Q: A phenylalanine sits on a helix of the target, a DUF2383 domain-containing protein, amid the site where a nanobody is modelled. How do the two meet?

Target: MEANKSYKSFNENKSIEELKYNMLQYTIRIEEELIEYKFYQNLIEASTFKGNSMNLFENLEMFKKDIKTTEKEAFALLDEIKLHSNSISNKIECDDLSCDNFFINKHNELEEKTYNFFRKCKAFKIQMFQYLESVLKI

Starting nanobody: QVQLVESGGGLVQAGGSLRLSCAASGSISSIIFTGWYRQAPGKERELVAAINRSGDSTYYADSVKGRFTISRDNAKNTVYLQMNSLKPEDTAVYYCAALSPKGVKLYWGQGTQVTVSS

In silico complex, binder last:
Amino acid sequence: MEANKSYKSFNENKSIEELKYNMLQYTIRIEEELIEYKFYQNLIEASTFKGNSMNLFENLEMFKKDIKTTEKEAFALLDEIKLHSNSISNKIECDDLSCDNFFINKHNELEEKTYNFFRKCKAFKIQMFQYLESVLKI
Amino acid sequence: QVQLVESGGGLVQAGGSLRLSCAASGSISSIIFTGWYRQAPGKERELVAAINRSGDSTYYADSVKGRFTISRDNAKNTVYLQMNSLKPEDTAVYYCAALSPKGVKLYWGQGTQVTVSS
Repeated sequence: MEANKSYKSFNENKSIEELKYNMLQYTIRIEEELIEYKFYQNLIEASTFKGNSMNLFENLEMFKKDIKTTEKEAFALLDEIKLHSNSISNKIECDDLSCDNFFINKHNELEEKTYNFFRKCKAFKIQMFQYLESVLKI
Repeated sequence: QVQLVESGGGLVQAGGSLRLSCAASGSISSIIFTGWYRQAPGKERELVAAINRSGDSTYYADSVKGRFTISRDNAKNTVYLQMNSLKPEDTAVYYCAALSPKGVKLYWGQGTQVTVSS
């Protein structure tokens, strides 16, 4: 019997391998955000700004701080994804039905965290780019 | 809706020169910065140089200062990376990236391979 090879999680339309693939895709997207945020930090540090912009220093320092905070959140989320990917591998070997409920709750929680992270990134970029457009010398 | 096309990569001997081009098309009026990244095998992608629309703000990574020059031709919507005194350590895939505030994202090209042989 090849039941272990065909084991399905609680979501019958998704194999364990599909769930691991999704976690890999989340990892790639988060790493892409980190690359983008490094560009934004270098942009702020290298740019020439309109000298008469109100509160220029305070606003630029706020955005630099928010970039660093987002980078810390990204690394924490990547660590959680790594731990969950290990749990997916252990799930393949688990025959106890109680594993399914705990595992599914953790999986859904992590997907929600990842979604909220991307929403926060988008909201931050809107605010930062609107400001930068107003103060950058072009 | 911004497309970036890199060109000018290839094989060159150490000490040689190459000029990379990044041609932008589409909704290009929203681009405020263009940059070059590179990624060597097994390494993270790193920002090498960047230039704003007017050309009066530039950035260079320490590893390329004095050897690489970024410039732009706004009539052609093209950004150039002149790479002189090339070293084997400069071997990488070079990617053009453009910042568009209206798209709320960084656009990427497909990359062009630069290989520097000793």

A: The structures and outcomes here are computed predictions, plausible but not confirmed by measurement. With each chain numbered sequentially, that phenylalanine is target F39, surrounded by binder F33, Y37, L47, L99 and L106. The binder's CDR3 loop also covers target F129, while CDR2 reaches target A46, T48 and K137.

Q: What do Y59Q and L106I do to the binder?

A: They make it a poorer predicted binder. Y59 in CDR2 lies against target N42 and A46, and L106 in CDR3 against target E36 and F39. The variant cannot be placed reliably, so its contacts are unknown, and neither mutation can be singled out.

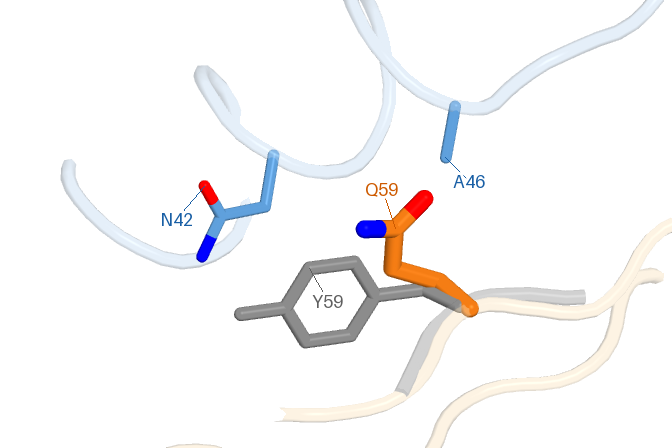
Y59Q laid onto the earlier pose near target N42 and A46, with the old side chain gray, the new one orange and target residues blue. Dashes in these pictures mark polar contacts in a single prediction; the text counts only contacts that most of the models share.

Q: What about Y59W, L99F and K105Q?

A: This is a predicted gain and becomes the best design so far. In CDR3, F99 keeps target F39 and F129 and trades Y40 for L43; a ring may fill this hydrophobic patch more fully. W59 keeps target A46 but leaves N42, which now hydrogen-bonds to binder Y37. Q105, like the lysine, only grazes the target. The mutations' individual shares are unknown.

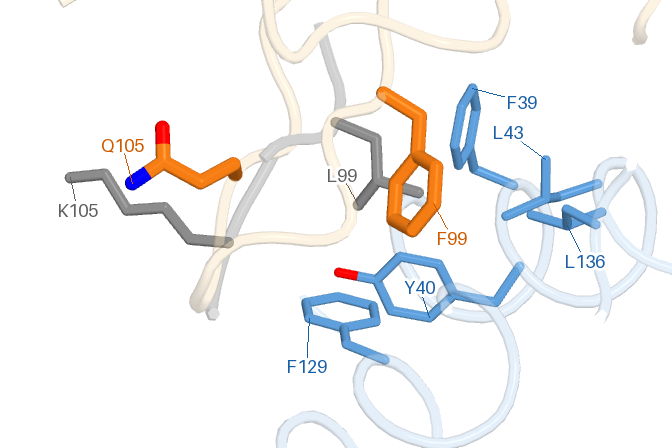
L99F and K105Q with target F39, Y40, L43, F129 and L136.

Q: From there, how do F99G and K102R fare?

A: They bring a large predicted loss, with no dependable placement. K102 only brushes target E133, so the likelier cause is removing the ring that rests on target F39, L43 and F129.

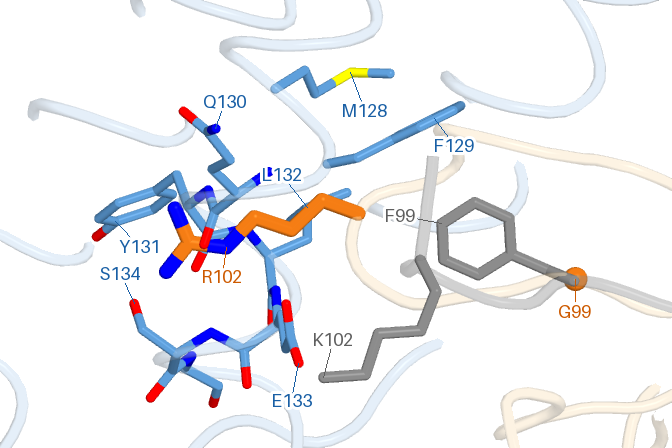
F99G and K102R laid onto the earlier pose, near target F129, L132 and E133.

Q: And F33L alone, in CDR1?

A: It is predicted to be very harmful. F33 touches target F39, L43 and A46, whereas the leucine variant has no clear position. Leucine is also hydrophobic, so the ring's size or flatness probably matters.

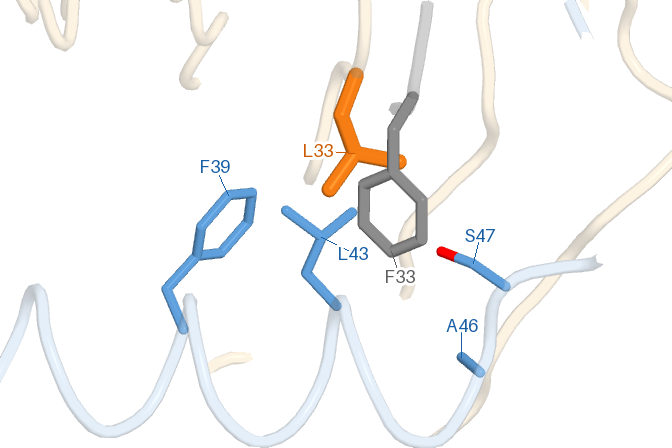
F33L with target F39, L43, A46 and S47.

Q: What comes of I32W, W59I and L106I?

A: A much poorer predicted binder. I32 in CDR1 meets target L136 and I138, W59 meets target A46, and L106 meets target E36, F39 and Y40. All three change shape at once, and the modelled complex is too uncertain to show which is responsible.

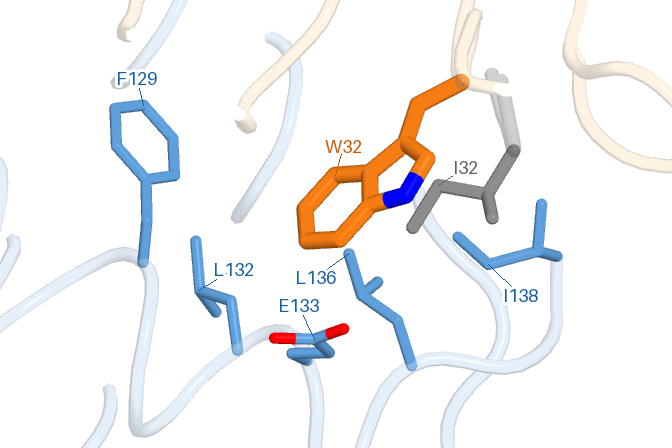
I32W with target F129, L132, L136 and I138.

Q: How about S54F with P101E?

A: The predicted loss is large. S54 in CDR2 hydrogen-bonds to the backbone of target I138, and P101 in CDR3 rests on target E133. The new contacts are unresolved, though a glutamate beside target E133 could be repelled.

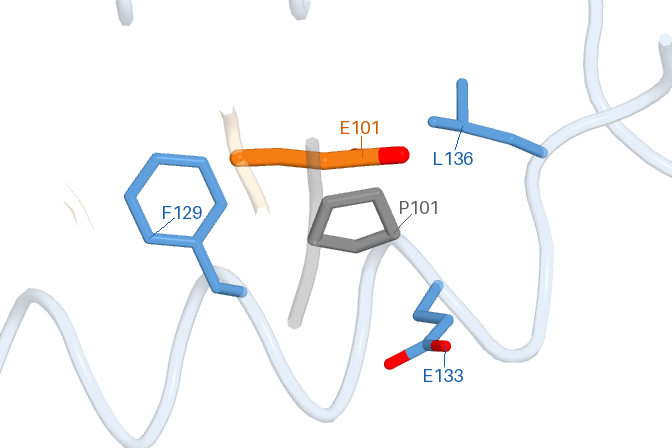
P101E with target F129, E133 and L136.

Q: What does A97V do, at the base of CDR3?

A: It gives a better predicted binder and is carried forward. Both side chains touch target F39, and valine's extra methyl groups plausibly fit the ring more snugly. Elsewhere, binder N52 gains a hydrogen bond to the backbone of target K137, while binder W108 leaves target F39.

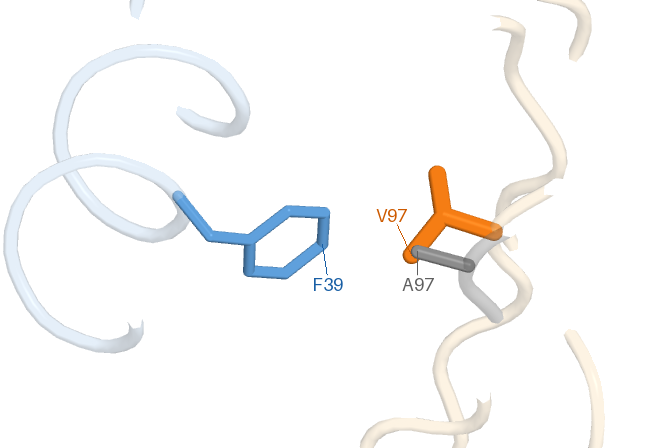
A97V with target F39.

Q: And I28T with G103A?

A: The pair is predicted to be helpful and joins the best design so far. Neither position, in CDR1 and CDR3 respectively, touches the target consistently before or after, so direct contacts don't explain it. The loops may settle differently, since binder I32 gains target L136, and binder F99 gains target L132 and L136.

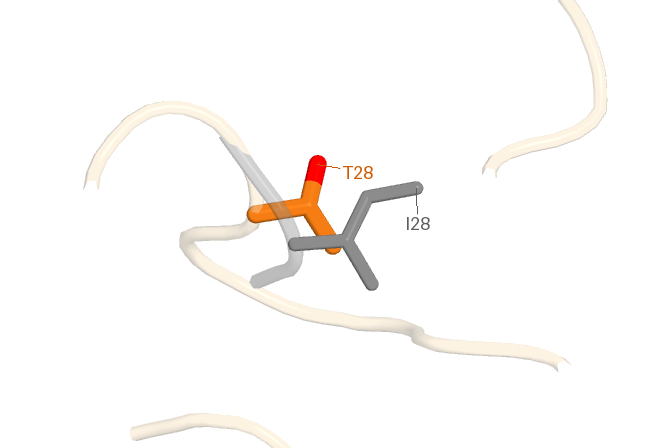
I28T, with no target residue close enough to draw.

Q: What happens with F33W and S54K?

A: Together they are predicted to be neutral, and neither is kept. W33 holds target F39 and L43 and swaps the A46 contact for a hydrogen bond to target S47. K54 loses serine's hydrogen bonds to target I138. A larger ring seems tolerated, though opposing effects could be cancelling.

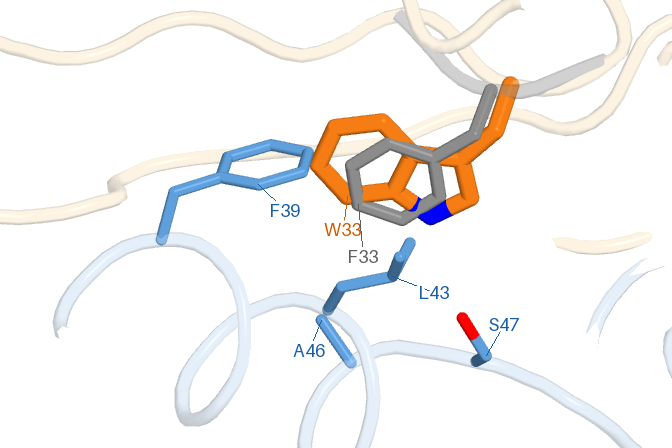
F33W with target F39, L43, A46 and S47.

Q: How does the trial of F33H, F99S and P101A turn out?

A: It yields a far poorer predicted binder that cannot be positioned with confidence. Both phenylalanines covering target F39 and L43 become smaller and more polar, which probably suits that greasy surface badly. The proline against target F129 and E133 goes too.

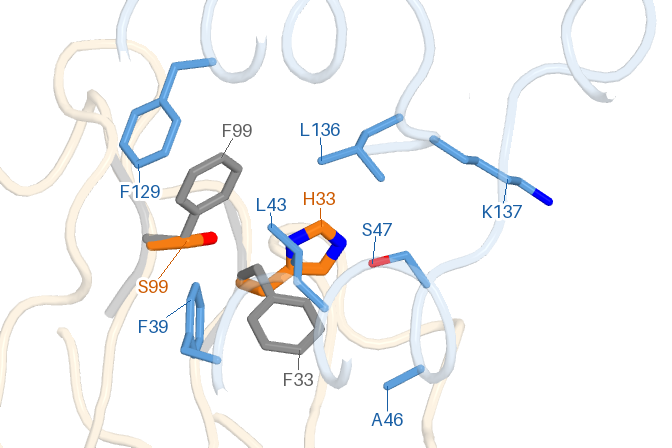
F33H and F99S laid onto the earlier pose, near target F39, L43, A46 and F129.

Q: What about W59V by itself?

A: That is a large predicted loss. Valine still touches target A46, but binder F33 loses target F39 and A46, and binder I32 loses target L136. New CDR3 contacts with target Y40 and K125 do not compensate. The broad tryptophan may help seat the whole binder.

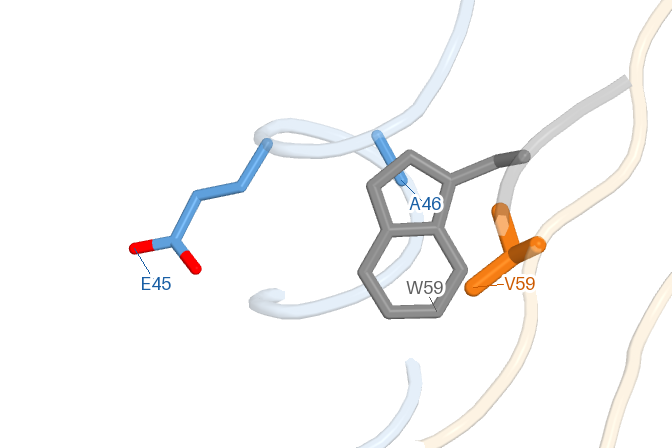
W59V with target E45 and A46.

Q: And F33L paired with N52D?

A: The pair is predicted to be very harmful, leaving the binding geometry uncertain. F33L is already costly alone. N52 in CDR2 hydrogen-bonds to the backbone of target K137 and I138; aspartate lacks its side-chain donor, which may add to the cost.

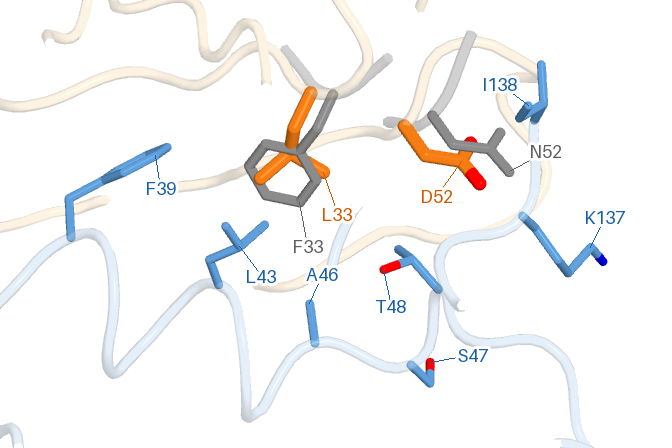
F33L and N52D with target F39, L43, K137 and I138.

Q: What does R53T do in CDR2?

A: It makes a poorer predicted binder. R53 lies along target I138, which threonine hardly reaches, and binder L106 loses target F129. Arginine's long stem probably supplies useful packing.

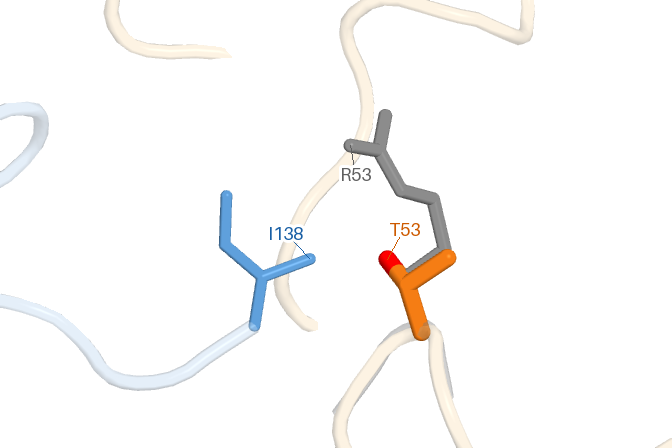
R53T with target I138.

Q: How do I32A and S57R fare?

A: A large predicted loss follows. A32 keeps target I138 but loses L136. In CDR2, R57 replaces serine's hydrogen bond to target T48 with packing and brings positive charge near target K137. Either lost coverage or repulsion could outweigh a new salt bridge between binder E44 and target K38.

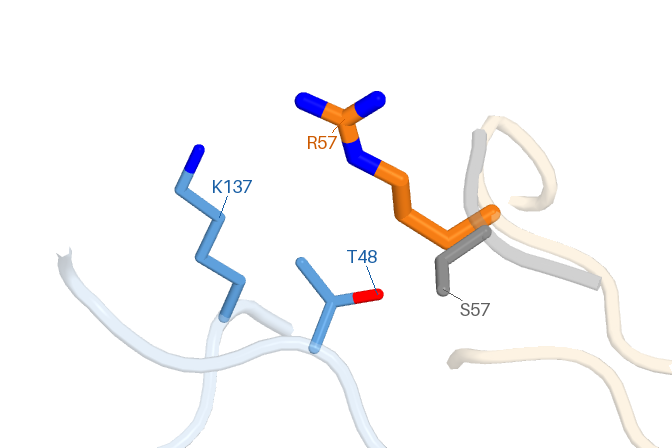
S57R with target T48 and K137.

Q: What about P101S alone?

A: It is a much poorer predicted binder, without a trustworthy placement. Proline sits against target F129 and E133 and restricts the backbone, so serine may sacrifice both packing and the shape of CDR3.

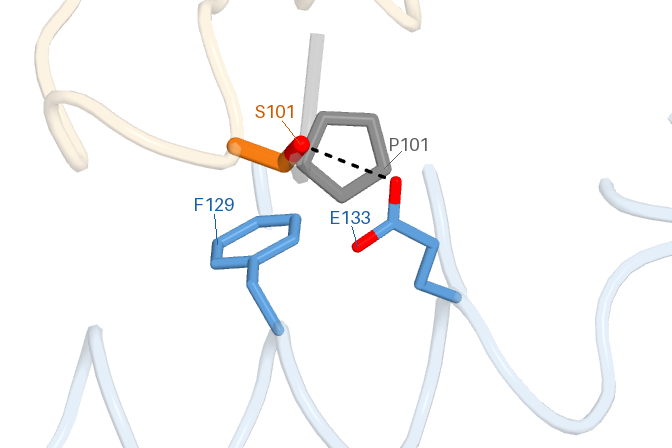
P101S with target F129 and E133.

Q: And I32V, F99Y and K102N?

A: They are predicted to do great harm. F99 nestles among target F39, L43, F129, L132 and L136, where tyrosine's hydroxyl may lack a partner. But I32 touches target L136 and I138, and K102 touches target E133; with the variant's contacts unresolved, the cause stays open.

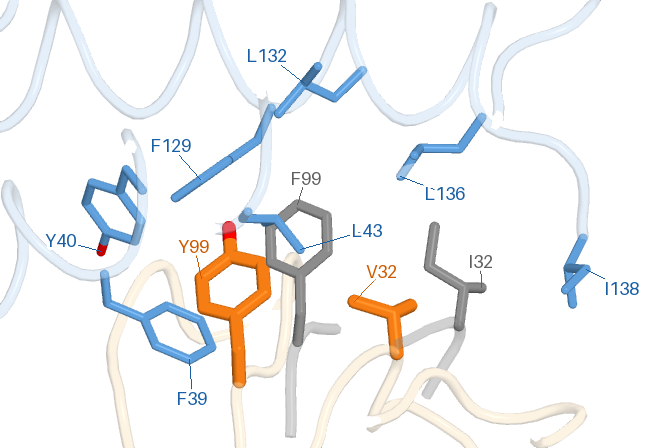
F99Y and I32V with target F39, L43, F129, L136 and I138.

Q: What is the effect of P101V with Q105S?

A: The predicted loss is large. V101 keeps target E133 but loses F129, while S105 gains a hydrogen bond to target E36. Hydrogen bonds from binder Y37 to target N42 and from binder N52 to target I138 disappear. This would fit a shaping role for proline, though the trial doesn't isolate it.

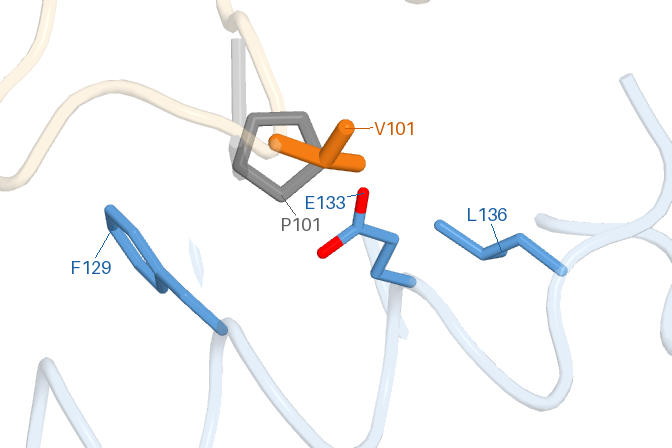
P101V with target F129, E133 and L136.

Q: How does F33V fare?

A: It gives a far poorer predicted binder. Valine keeps target L43 but loses F39 and A46. Binder F99 also loses target L132 and L136, and binder Y37 its hydrogen bond to target N42, suggesting that the ring supports neighbouring contacts.

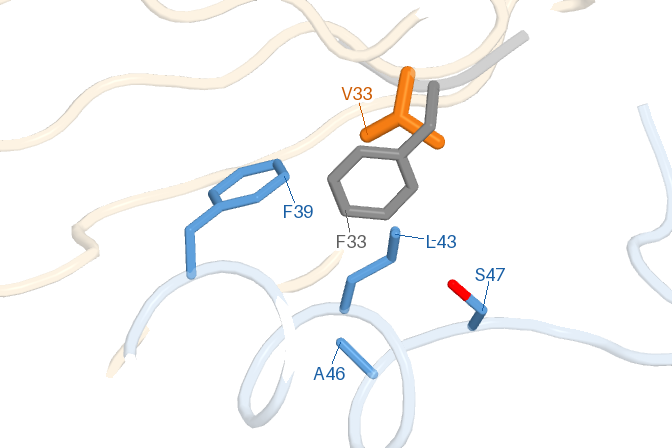
F33V with target F39, L43, A46 and S47.

Q: Which design is best overall?

A: The one carrying I28T, Y59W, A97V, L99F, G103A and K105Q. It is a much better predicted binder than the start, with moderate confidence in its modelled interface.

Its sequence: QVQLVESGGGLVQAGGSLRLSCAASGSTSSIIFTGWYRQAPGKERELVAAINRSGDSTWYADSVKGRFTISRDNAKNTVYLQMNSLKPEDTAVYYCVAFSPKAVQLYWGQGTQVTVSS

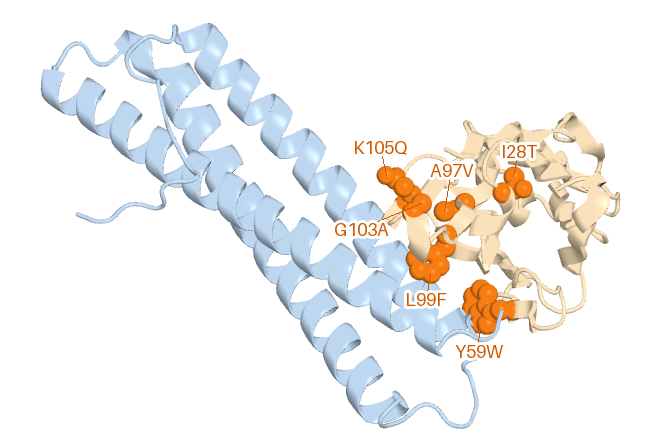
The final complex, with the target pale blue, the binder pale orange and side chains that differ from the start as orange spheres.

Q: What does this target want from a binder?

A: The predictions favor close hydrophobic cover over target F39, L43 and F129. On the binder, that means a large aromatic ring at 33, valine at 97, phenylalanine at 99 and proline at 101, with tryptophan at 59 beside target A46. Around the target's C-terminal tail, they favor keeping binder R53, the hydrophobic I32 and the hydrogen-bonding N52 and S54. The evidence for 32, 52, 54 and 99 comes only from combined mutations.

They disfavor aliphatic replacements at binder 33 or 59, replacing P101 and shortening R53. More tentatively, they argue against small or polar residues at 99 and against like charges beside target E133 or K137.